# Reading a nanobody interface, one variant at a time

The target was a DUF3237 family protein from Betaproteobacteria, part of a family named for a domain of unknown function. The binder was a nanobody, and both chains are numbered sequentially along the sequences shown. The structures and the binding outcomes alike were computed, the outcomes being judged from modelled interfaces, and nothing was measured.

Target sequence: MPILGGEVHGNDWTARVLRGGADFQMIVNQSLAELDARYVLETDAGDMIFVQNRAVRTAPPEVMARLIRGEKVDPQLVYFRCTPQFETASKTLSWISEKLFIGTGARHPDKVVMRFFEVM

Starting design: EVQLVESGGGLVQPGGSLRLSCAASGRTFSTYYMGWFRQAPGQEREFVALISPSGGSTDYSDSAKGRFTISRDNAKNTVYLQMNSLKPEDTGVYFCAAIDLGMFIQHYWGQGTQVTVSS

Predicted starting complex, target first:
Amino acid sequence: MPILGGEVHGNDWTARVLRGGADFQMIVNQSLAELDARYVLETDAGDMIFVQNRAVRTAPPEVMARLIRGEKVDPQLVYFRCTPQFETASKTLSWISEKLFIGTGARHPDKVVMRFFEVM
Amino acid sequence: EVQLVESGGGLVQPGGSLRLSCAASGRTFSTYYMGWFRQAPGQEREFVALISPSGGSTDYSDSAKGRFTISRDNAKNTVYLQMNSLKPEDTGVYFCAAIDLGMFIQHYWGQGTQVTVSS
């Protein structure tokens, strides 16, 4: 399924998620999914960042049914953890491809909010 | 890209029946949850029915339970909604949805088909 877009905010930079990325699910069972998303960010400076983000999402089947119906769900009811990887030719952002990151995600009715944290 | 085309809507008397169809594009149809939603004028789009990728699990809104049946034919890339015992409050535009349970949990919509229940 193609990714429809989005916005990204870093400490000193912003970017947008380009349309046309891919969002894959390897369904393991009703309460567990293994996820792989691949997409491109374009910074305000015009730099491209390639993202491959792998994640695990765990929730009770009833909570998953609510998400599928498009209902609001308390993010605390869903375990979502990811390990994004970045590639870029940007000189100012080359450091992000040299670090490991972990992240969290929360599904809202009209978007997903993700937070990425550098592993120190 | 997913494309969804609904058909089968129309004008029907209370107590009557209609069968909606939704033709989906693409070879990955069998991987999607499929659903029907409806929207009356001036109202938000509301959930009606949902079916799992295999067709083995279904879910219905309270207003649809006992009257509506969702089904799918993965060989034909089609999902159906059999609507029986129709009431005037069932009037609205019915939308087919494909639900991607990937990282972003995206809903993809058809254009809708009008159902009008009136005497």
């Amino acid at each position: 399924m193609p990714i429809l877009g989005g916005e990204v905010h870093g400490n000193d930079w912003t970017a947008r998620v380009l349309r046309g990325g891919a969002d894959f699910q390897m369904i393991v069972n009703q309460s567990l999914a293994e996820l792989d998303a691949r997409y491109v960010l374009e910074t305000d400076a015009g730099d491209m960042i390639f993202v491959q983000n792998r994640a695990v999402r765990t929730a009770p089947p009833e909570v998953m049914a609510r998400l599928i119906r498009g209902e609001k769900v308390d993010p605390q009811l869903v375990y979502f953890r990811c390990t994004p990887q970045f590639e870029t030719a940007s000189k100012t952002l080359s450091w992000i491809s040299e670090k490991l990151f972990i992240g969290t995600g929360a599904r809202h009715p009209d978007k997903v909010v993700m937070r990425f944290f550098e592993v120190m | 890209e997913v494309q969804l085309v609904e058909s089968g809507g129309g004008l029907v008397q209370p107590g009557g029946s209609l069968r909606l169809s939704c033709a989906a594009s693409g070879r990955t149809f069998s991987t999607y949850y499929m659903g029907w939603f409806r929207q009356a004028p001036g109202q938000e789009r509301e959930f009606v029915a949902l079916i799992s990728p295999s067709g083995g699990s279904t879910d219905y809104s309270d207003s649809a339970k006992g009257r509506f049946t969702i089904s799918r034919d993965n060989a034909k890339n089609t999902v159906y909604l059999q609507m029986n015992s129709l009431k005037p409050e069932d009037t609205g535009v019915y939308f087919c949805a494909a639900i991607d349970l990937g990282m972003f949990i995206q809903h993809y919509w058809g254009q809708g088909t009008q159902v009008t229940v009136s005497s």

In the predicted starting complex, the nanobody leaned mostly on its third loop, CDR3. Binder Met103 and Phe104 reached into a largely nonpolar area that included target Leu35, Ala37, Tyr39, Phe80 and Met114. Binder Leu101 and Ile99 lay against Ile68 on a target helix, joined by Tyr33 from CDR1 and Leu50 from CDR2. Binder Tyr108 met the target's first residues, Met1, Pro2 and Leu4. At the edges, binder Glu1 and Asp59 formed salt bridges with target Arg19 and Arg69. Each variant below was built on the working design, meaning the best one so far.

1. The first variant carried p.Asp100Ser + p.His107Arg, both in CDR3. Asp100 had touched target Met1 while sitting near target Asp23, which has the same charge. His107 had hydrogen-bonded to the backbone of target Ile68. The annotation read: probably a much better binder. Both edits were kept. Ser100 still touched Met1, now without the like charge, and Arg107 hydrogen-bonded to the backbone of target Leu67, Ile68 and Pro109. Losing a repulsion and gaining hydrogen bonds would both fit the result, but the pair was not separated here.

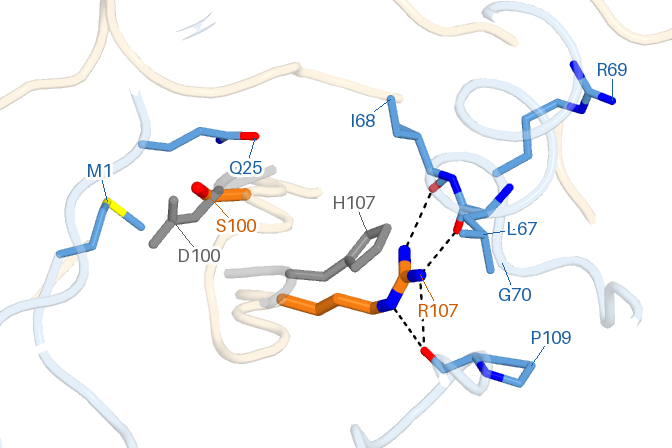
Close-up of p.His107Arg and p.Asp100Ser, old side chains gray and new ones orange, with target residues including Met1, Gln25, Leu67, Ile68 and Pro109 in blue. These views use one predicted model apiece and draw its polar contacts as dashes; the discussion ignores those that don't recur across predictions.

2. Next came p.Tyr33His + p.Leu101Tyr + p.Ile105Arg + p.Arg107Tyr, one edit in CDR1 and three in CDR3. Tyr33 and Leu101 had covered target Ile68, Leu101 also touching Leu67. Ile105 had rested against target Asp110, Lys111 and Val112, and Arg107 had held the backbone hydrogen bonds just described. Our calculations indicated that this combination strongly disfavored complex formation with the target, so the working design stayed as it was. None of the four new residues could be placed reliably in the model, so the contacts could not show which edit did the harm.

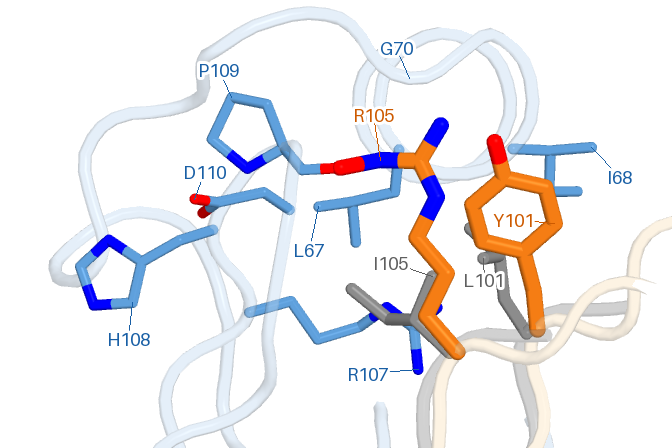
Close-up of p.Leu101Tyr and p.Ile105Arg, with target residues including Leu67, Ile68, Arg107, Asp110 and Gly70.

3. This variant joined p.Asp59Tyr in CDR2 to p.Arg107Asn in CDR3. Asp59 had made the salt bridge with target Arg69, and Arg107 had bonded to the backbone of Leu67, Ile68 and Pro109. When the two were introduced into the working design, predicted binding declined sharply, and neither was kept. The model gave no dependable position for either new side chain. Tyrosine carries no charge to pair with Arg69, and asparagine is much shorter than arginine, so either loss might have contributed.

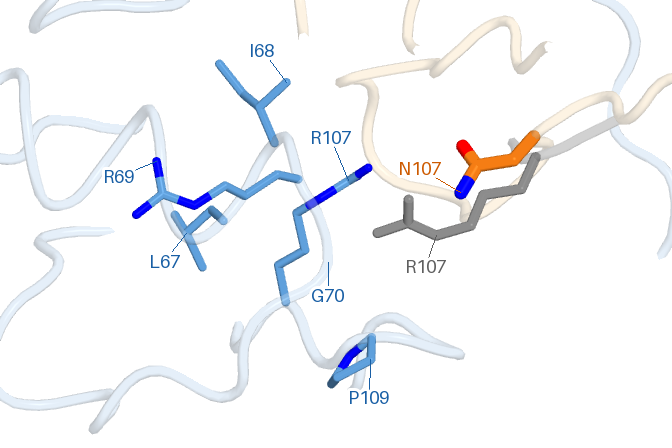
Close-up of p.Arg107Asn, with target residues including Leu67, Ile68, Arg69, Gly70 and Pro109.

4. Here p.Thr28Gly, in CDR1, was combined with p.Arg107His, which put back the starting residue at 107. Thr28 had made only slight contact with target Met1, while Arg107 had its three backbone partners. The pair was predicted to render the binder far less potent than the working design, which was left unchanged. Gly28 had no steady contact, and His107 hydrogen-bonded only to the backbone of Ile68. The shorter histidine probably could not replace what arginine had supplied, though the Thr28 edit clouds the comparison.

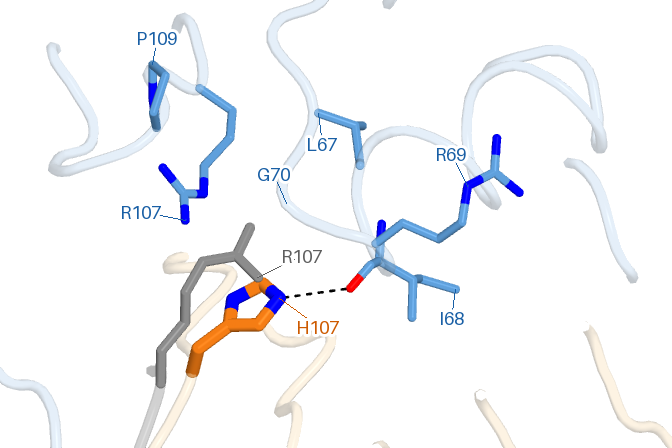
Close-up of p.Arg107His, with target residues including Leu67, Ile68, Arg69, Gly70 and Pro109.

5. The change made to the binder was p.Tyr32Val + p.Ser100Asn + p.Gly102Ser + p.Phe104Tyr, the first in CDR1 and the rest in CDR3. Tyr32 and Ser100 had touched target Met1, and the backbone of Gly102 had bonded to target Arg107. Phe104 had sat among target Ile3, Tyr39 and Met114. The predicted outcome for binding was a large decline, and the edits were dropped. Val32 lost its contact, yet Asn100 bonded to target Gln25, Ser102 to Asp23, and Tyr104 to Tyr39 and Asn53. Ile105 did move away from Asp110, Lys111 and Val112, but the contacts do not really explain so large a drop.

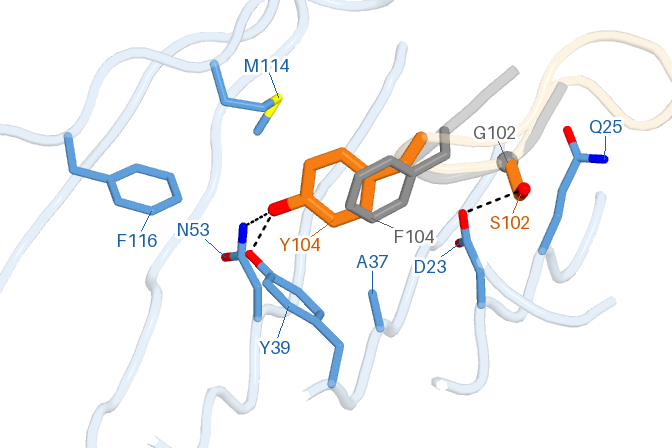
Close-up of p.Phe104Tyr and p.Gly102Ser, with target residues including Asp23, Gln25, Tyr39, Asn53 and Met114.

6. All three loops changed in p.Tyr33Asp + p.Leu50Arg + p.Asp59Pro + p.Ile105Leu. Tyr33 (CDR1) and Leu50 (CDR2) had both covered target Ile68, Asp59 (CDR2) had paired with Arg69, and Ile105 (CDR3) had lain against Asp110, Lys111 and Val112. The combined substitution was predicted to reduce affinity for the target greatly, and the working design stood. No edited residue had a trustworthy position. Charged side chains facing nonpolar Ile68, and proline's inability to form the salt bridge, are plausible costs that this variant could not separate.

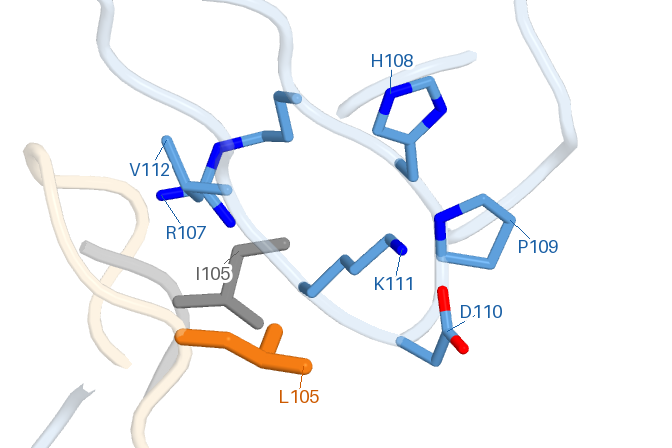
Close-up of p.Ile105Leu, with target residues including Arg107, His108, Asp110, Lys111 and Val112.

7. A single edit followed, p.Gly102Tyr, in the middle of CDR3. Gly102 has no side chain, and its contribution had been a hydrogen bond from its backbone to target Arg107. The annotation read: probably a much worse binder. The edit was not kept. Tyr102 could not be placed with confidence, so there were no new contacts to interpret. The likeliest reason is size, a large ring being put where there had been no side chain at all.

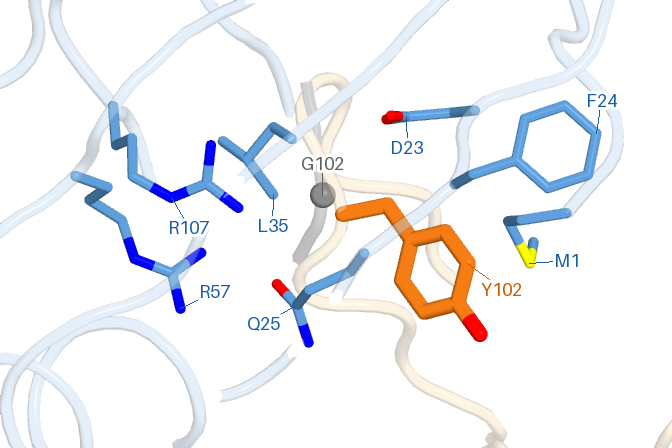
Close-up of p.Gly102Tyr, with target residues including Asp23, Gln25, Leu35, Arg57 and Arg107.

8. Two CDR1 edits and two CDR3 edits made up p.Tyr32His + p.Tyr33Phe + p.Leu101Glu + p.Gly102Ser. Tyr32 had touched target Met1, and Tyr33 had touched Ile68. Leu101 had covered Leu67 and Ile68, and Gly102 had offered its backbone to Arg107. Our calculations indicated that the combination strongly disfavored complex formation, and nothing carried over. Phe33 kept Ile68, and Glu101 gained salt bridges with target Arg57 and Arg107, but it left Leu67 and Ile68. Perhaps the new charge pairs did not repay the lost nonpolar contact, although four edits were in play.

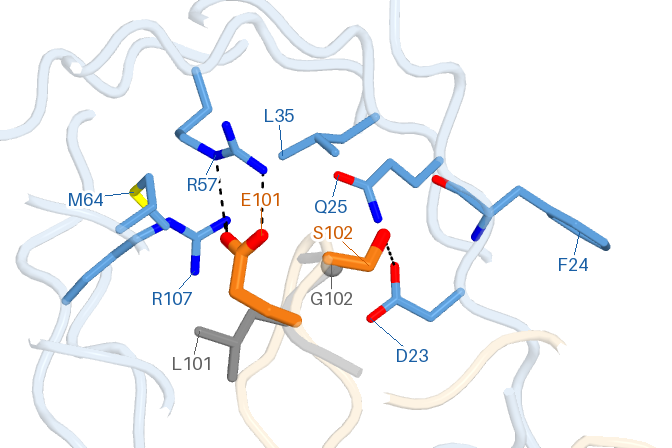
Close-up of p.Leu101Glu and p.Gly102Ser, with target residues including Asp23, Gln25, Arg57, Met64 and Arg107.

9. The next variant held one edit, p.Ile105Thr, toward the end of CDR3. Ile105 had rested against target Asp110, Lys111 and Val112, a stretch running from a loop into a strand. When the edit was introduced into the working design, predicted binding improved plainly, and Thr105 was carried forward. The new side chain hydrogen-bonded to target Arg107 and still touched Asp110. A small polar residue probably suits these charged neighbors better than a purely nonpolar one.

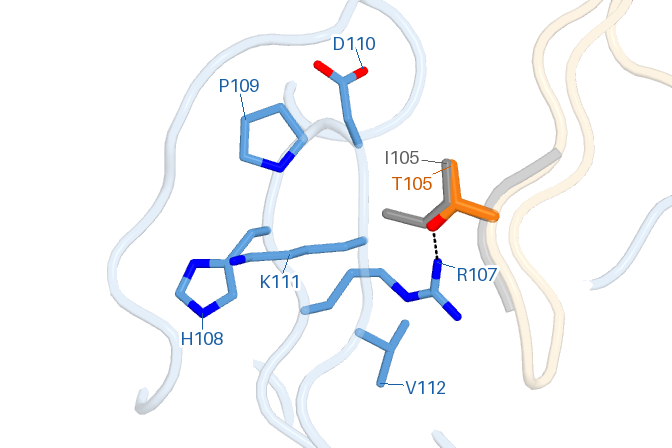
Close-up of p.Ile105Thr, with target residues including Arg107, His108, Asp110, Lys111 and Val112.

10. Two neighbors in CDR3 changed together in p.Ser100Val + p.Leu101Phe. In the working design Ser100 now hydrogen-bonded to target Gln25, and Leu101 lay against Leu67, Ile68 and Arg107. The pair was predicted to leave the binder less potent, a plain rather than a large loss, and it was set aside. Val100 touched Met1 instead of bonding to Gln25, while Phe101 kept its old contacts and added Met64. The contacts alone don't account for the decline.

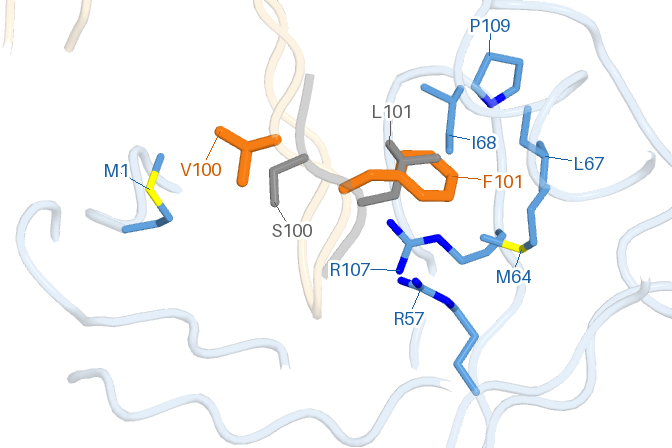
Close-up of p.Leu101Phe and p.Ser100Val, with target residues including Met1, Met64, Leu67, Ile68 and Arg107.

11. Then the change was p.Leu50Met + p.Ile99Leu, in CDR2 and CDR3, both residues having covered target Ile68. The predicted outcome was a plain decline, and the working design remained. Met50 and Leu99 both still touched Ile68. Elsewhere, binder Leu101 lost its contact with target Leu67 and Arg107, and Ser100 lost its bond to Gln25. Since one nonpolar side chain had replaced another at both sites, the chemistry offers no clear reason.

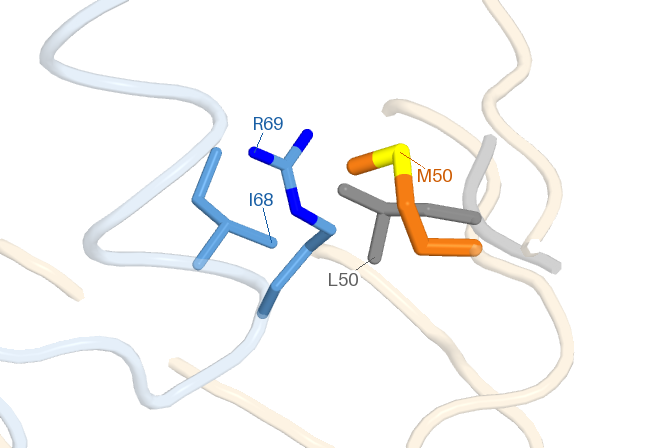
Close-up of p.Leu50Met, with target residues Ile68 and Arg69.

12. This variant combined p.Tyr32Gln + p.Tyr33Phe in CDR1, p.Leu50Gly in CDR2 and p.Tyr108Phe in CDR3. Tyr32 had grazed target Met1, Tyr33 and Leu50 had covered Ile68, and Tyr108 had made slight contact with Pro2. The combined substitution was predicted to enhance affinity plainly, and all four edits were carried forward. Gln32 touched Met1, Phe33 kept Ile68, and Gly50 reached nothing. Phe108 now lay against Met1, Pro2 and Leu4, a nonpolar ring beside nonpolar neighbors, which may have helped. No single edit can claim the gain.

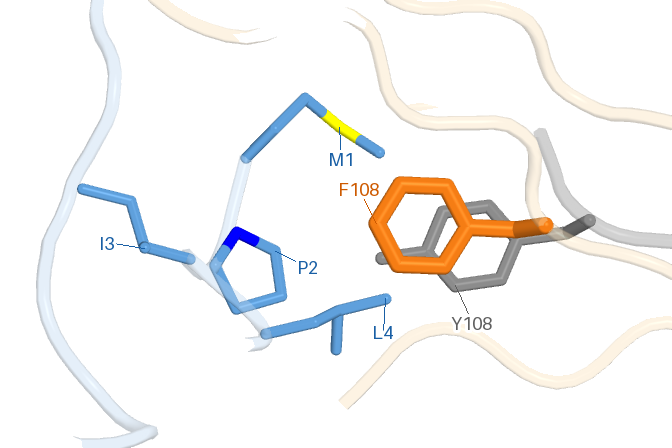
Close-up of p.Tyr108Phe, with target residues Met1, Pro2, Ile3 and Leu4.

13. In CDR3, p.Met103Ala was paired with p.Arg107Phe. Met103 had filled the area formed by target Leu35, Ala37, Asn53, Arg54, Ala55, Phe80 and Met114, with its backbone bonded to Asp23. Arg107 had held the backbone of Leu67, Ile68 and Pro109. The annotation read: probably a much worse binder. The working design was unchanged. The nanobody shifted on the target, Ala103 kept only Leu35 and Phe80, and Phe107 touched Ile68 and Gly70. Alanine is probably too small to fill methionine's place, but Arg107 was lost as well.

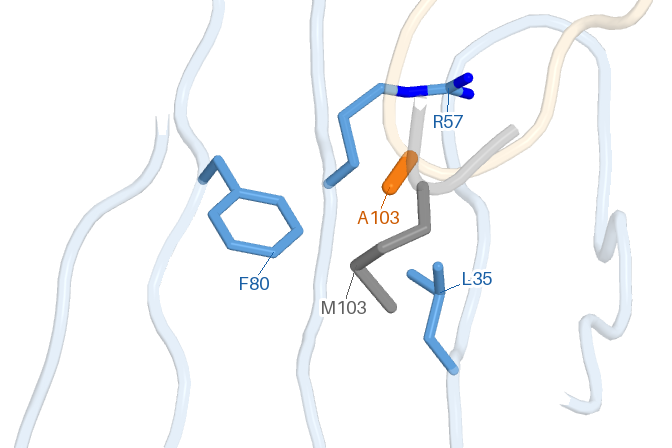
Close-up of p.Met103Ala, the old binder laid onto the new pose, with target residues Leu35, Arg57 and Phe80.

14. Position 107 was then edited by itself, as p.Arg107Tyr. The arginine still hydrogen-bonded to the backbone of target Leu67, Ile68 and Pro109. Our calculations indicated that the edit strongly disfavored complex formation, and arginine stayed. Tyr107 bonded to the backbone of Leu67 and Gly70 but not to Ile68 or Pro109, and nearby Thr105 lost its contacts with Pro109 and Asp110. Tyrosine can hydrogen-bond, but it has fewer polar groups than arginine to share among several partners, which may be why it fell short.

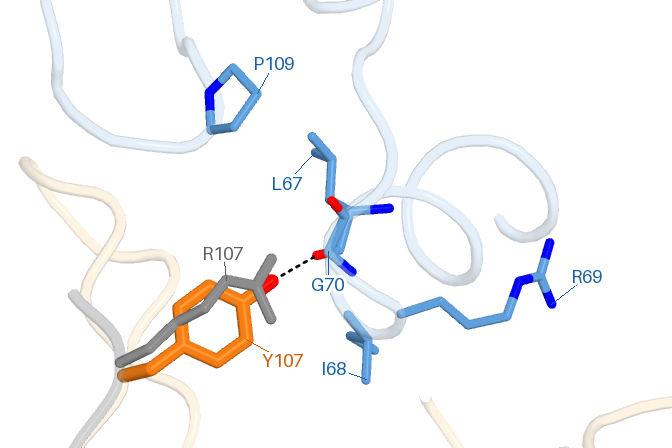
Close-up of p.Arg107Tyr, with target residues including Leu67, Ile68, Gly70 and Pro109.

15. Two CDR3 positions met again in p.Gly102Thr + p.Arg107Leu. Gly102 had given a backbone hydrogen bond to target Arg107, and binder Arg107 had its three backbone partners. When the pair was introduced into the working design, predicted binding fell sharply, and neither edit was kept. The model could not settle either residue. Threonine adds bulk where glycine had none, and leucine cannot hydrogen-bond through its side chain. Either might have mattered.

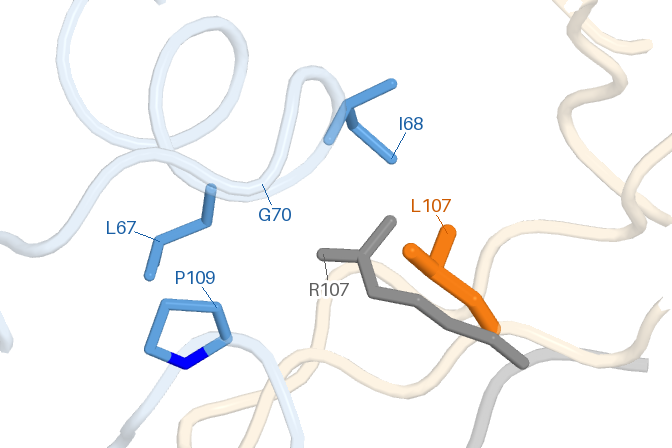
Close-up of p.Arg107Leu, the variant laid onto the earlier design's pose, with target residues Leu67, Ile68, Gly70 and Pro109.

16. Now p.Leu101Glu was tried alone. Leu101, in CDR3, had lain against target Met64, Leu67 and Ile68, with its backbone bonded to Arg57 and Arg107. The edit was predicted to make the binder less potent, by a plain margin, and leucine was retained. Glu101 kept both backbone bonds and gained a salt bridge with target Arg107, but lost Met64 and Leu67. The likely reading is that one charge pair did not make up for the lost nonpolar contact on the helix.

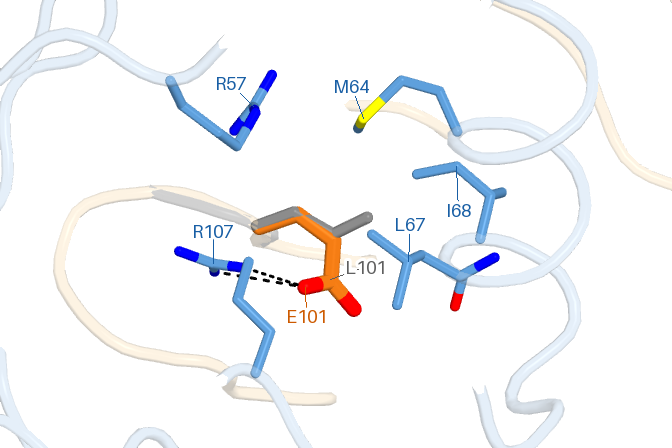
Close-up of p.Leu101Glu, with target residues Arg57, Met64, Leu67, Ile68 and Arg107.

17. The change made here was p.Arg107Leu, without any companion. Arg107 had again been bonded to the backbone of target Leu67, Ile68 and Pro109. The predicted outcome was a large decline, and the working design kept its arginine. Leu107 made only faint contact with Pro109 and Asp110. Its side chain has no polar group to replace the lost hydrogen bonds, which probably explains much of the drop.

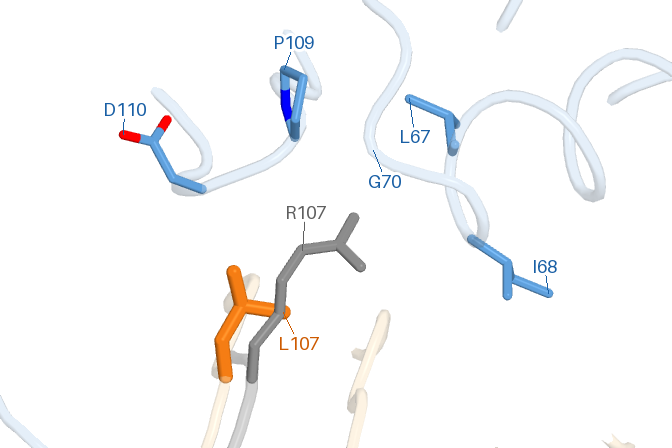
Close-up of p.Arg107Leu, with target residues Leu67, Ile68, Gly70, Pro109 and Asp110.

The overall best was therefore the working design set by variant 12, which combined its four edits with Ser100, Thr105 and Arg107. It was predicted to be a far better binder than the starting design.

Best design: EVQLVESGGGLVQPGGSLRLSCAASGRTFSTQFMGWFRQAPGQEREFVAGISPSGGSTDYSDSAKGRFTISRDNAKNTVYLQMNSLKPEDTGVYFCAAISLGMFTQRFWGQGTQVTVSS

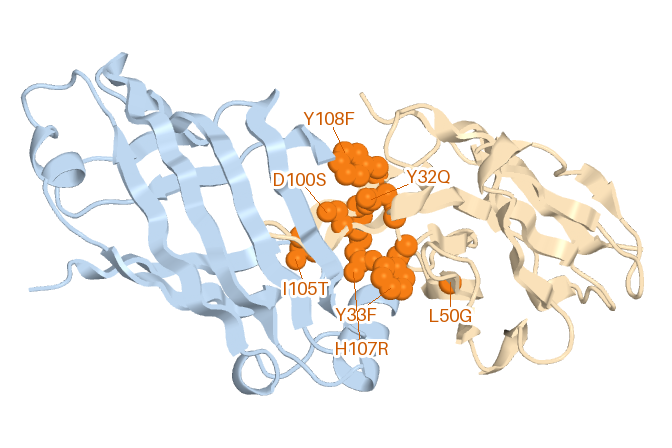
The whole final complex, target pale blue and binder pale orange, with the side chains that differ from the start as orange spheres.

What, then, did this target want from a binder? The clearest lesson was at binder position 107, where the predictions favored a long, polar arginine bonded to the backbone around target Leu67, Ile68 and Pro109. Tyrosine and leucine each brought a large predicted loss on their own, and histidine, asparagine and phenylalanine fared no better in combinations. Position 102 favored glycine: tyrosine alone was predicted to be very harmful, and serine and threonine appeared only in combinations that fell sharply. Position 101 favored a nonpolar leucine against the target helix, since glutamate alone lost ground despite its salt bridge. Position 105 favored small, polar threonine beside target Arg107 and Asp110.

Other lessons are looser, because the edits came in groups. Keeping a large nonpolar residue at 103, phenylalanine at 104 and aspartate at 59, facing target Arg69, is the cautious choice, as every variant that changed them fell far. Serine at 100 avoids a negative charge near target Asp23. Phenylalanine at 108 suits the nonpolar start of the target chain, and phenylalanine at 33 keeps contact with Ile68, while glycine at 50 was at least tolerated in the best combination. The things to avoid, on these predictions, are bulk at 102, a charge in place of leucine at 101, and anything at 107 that gives up arginine's hydrogen bonds.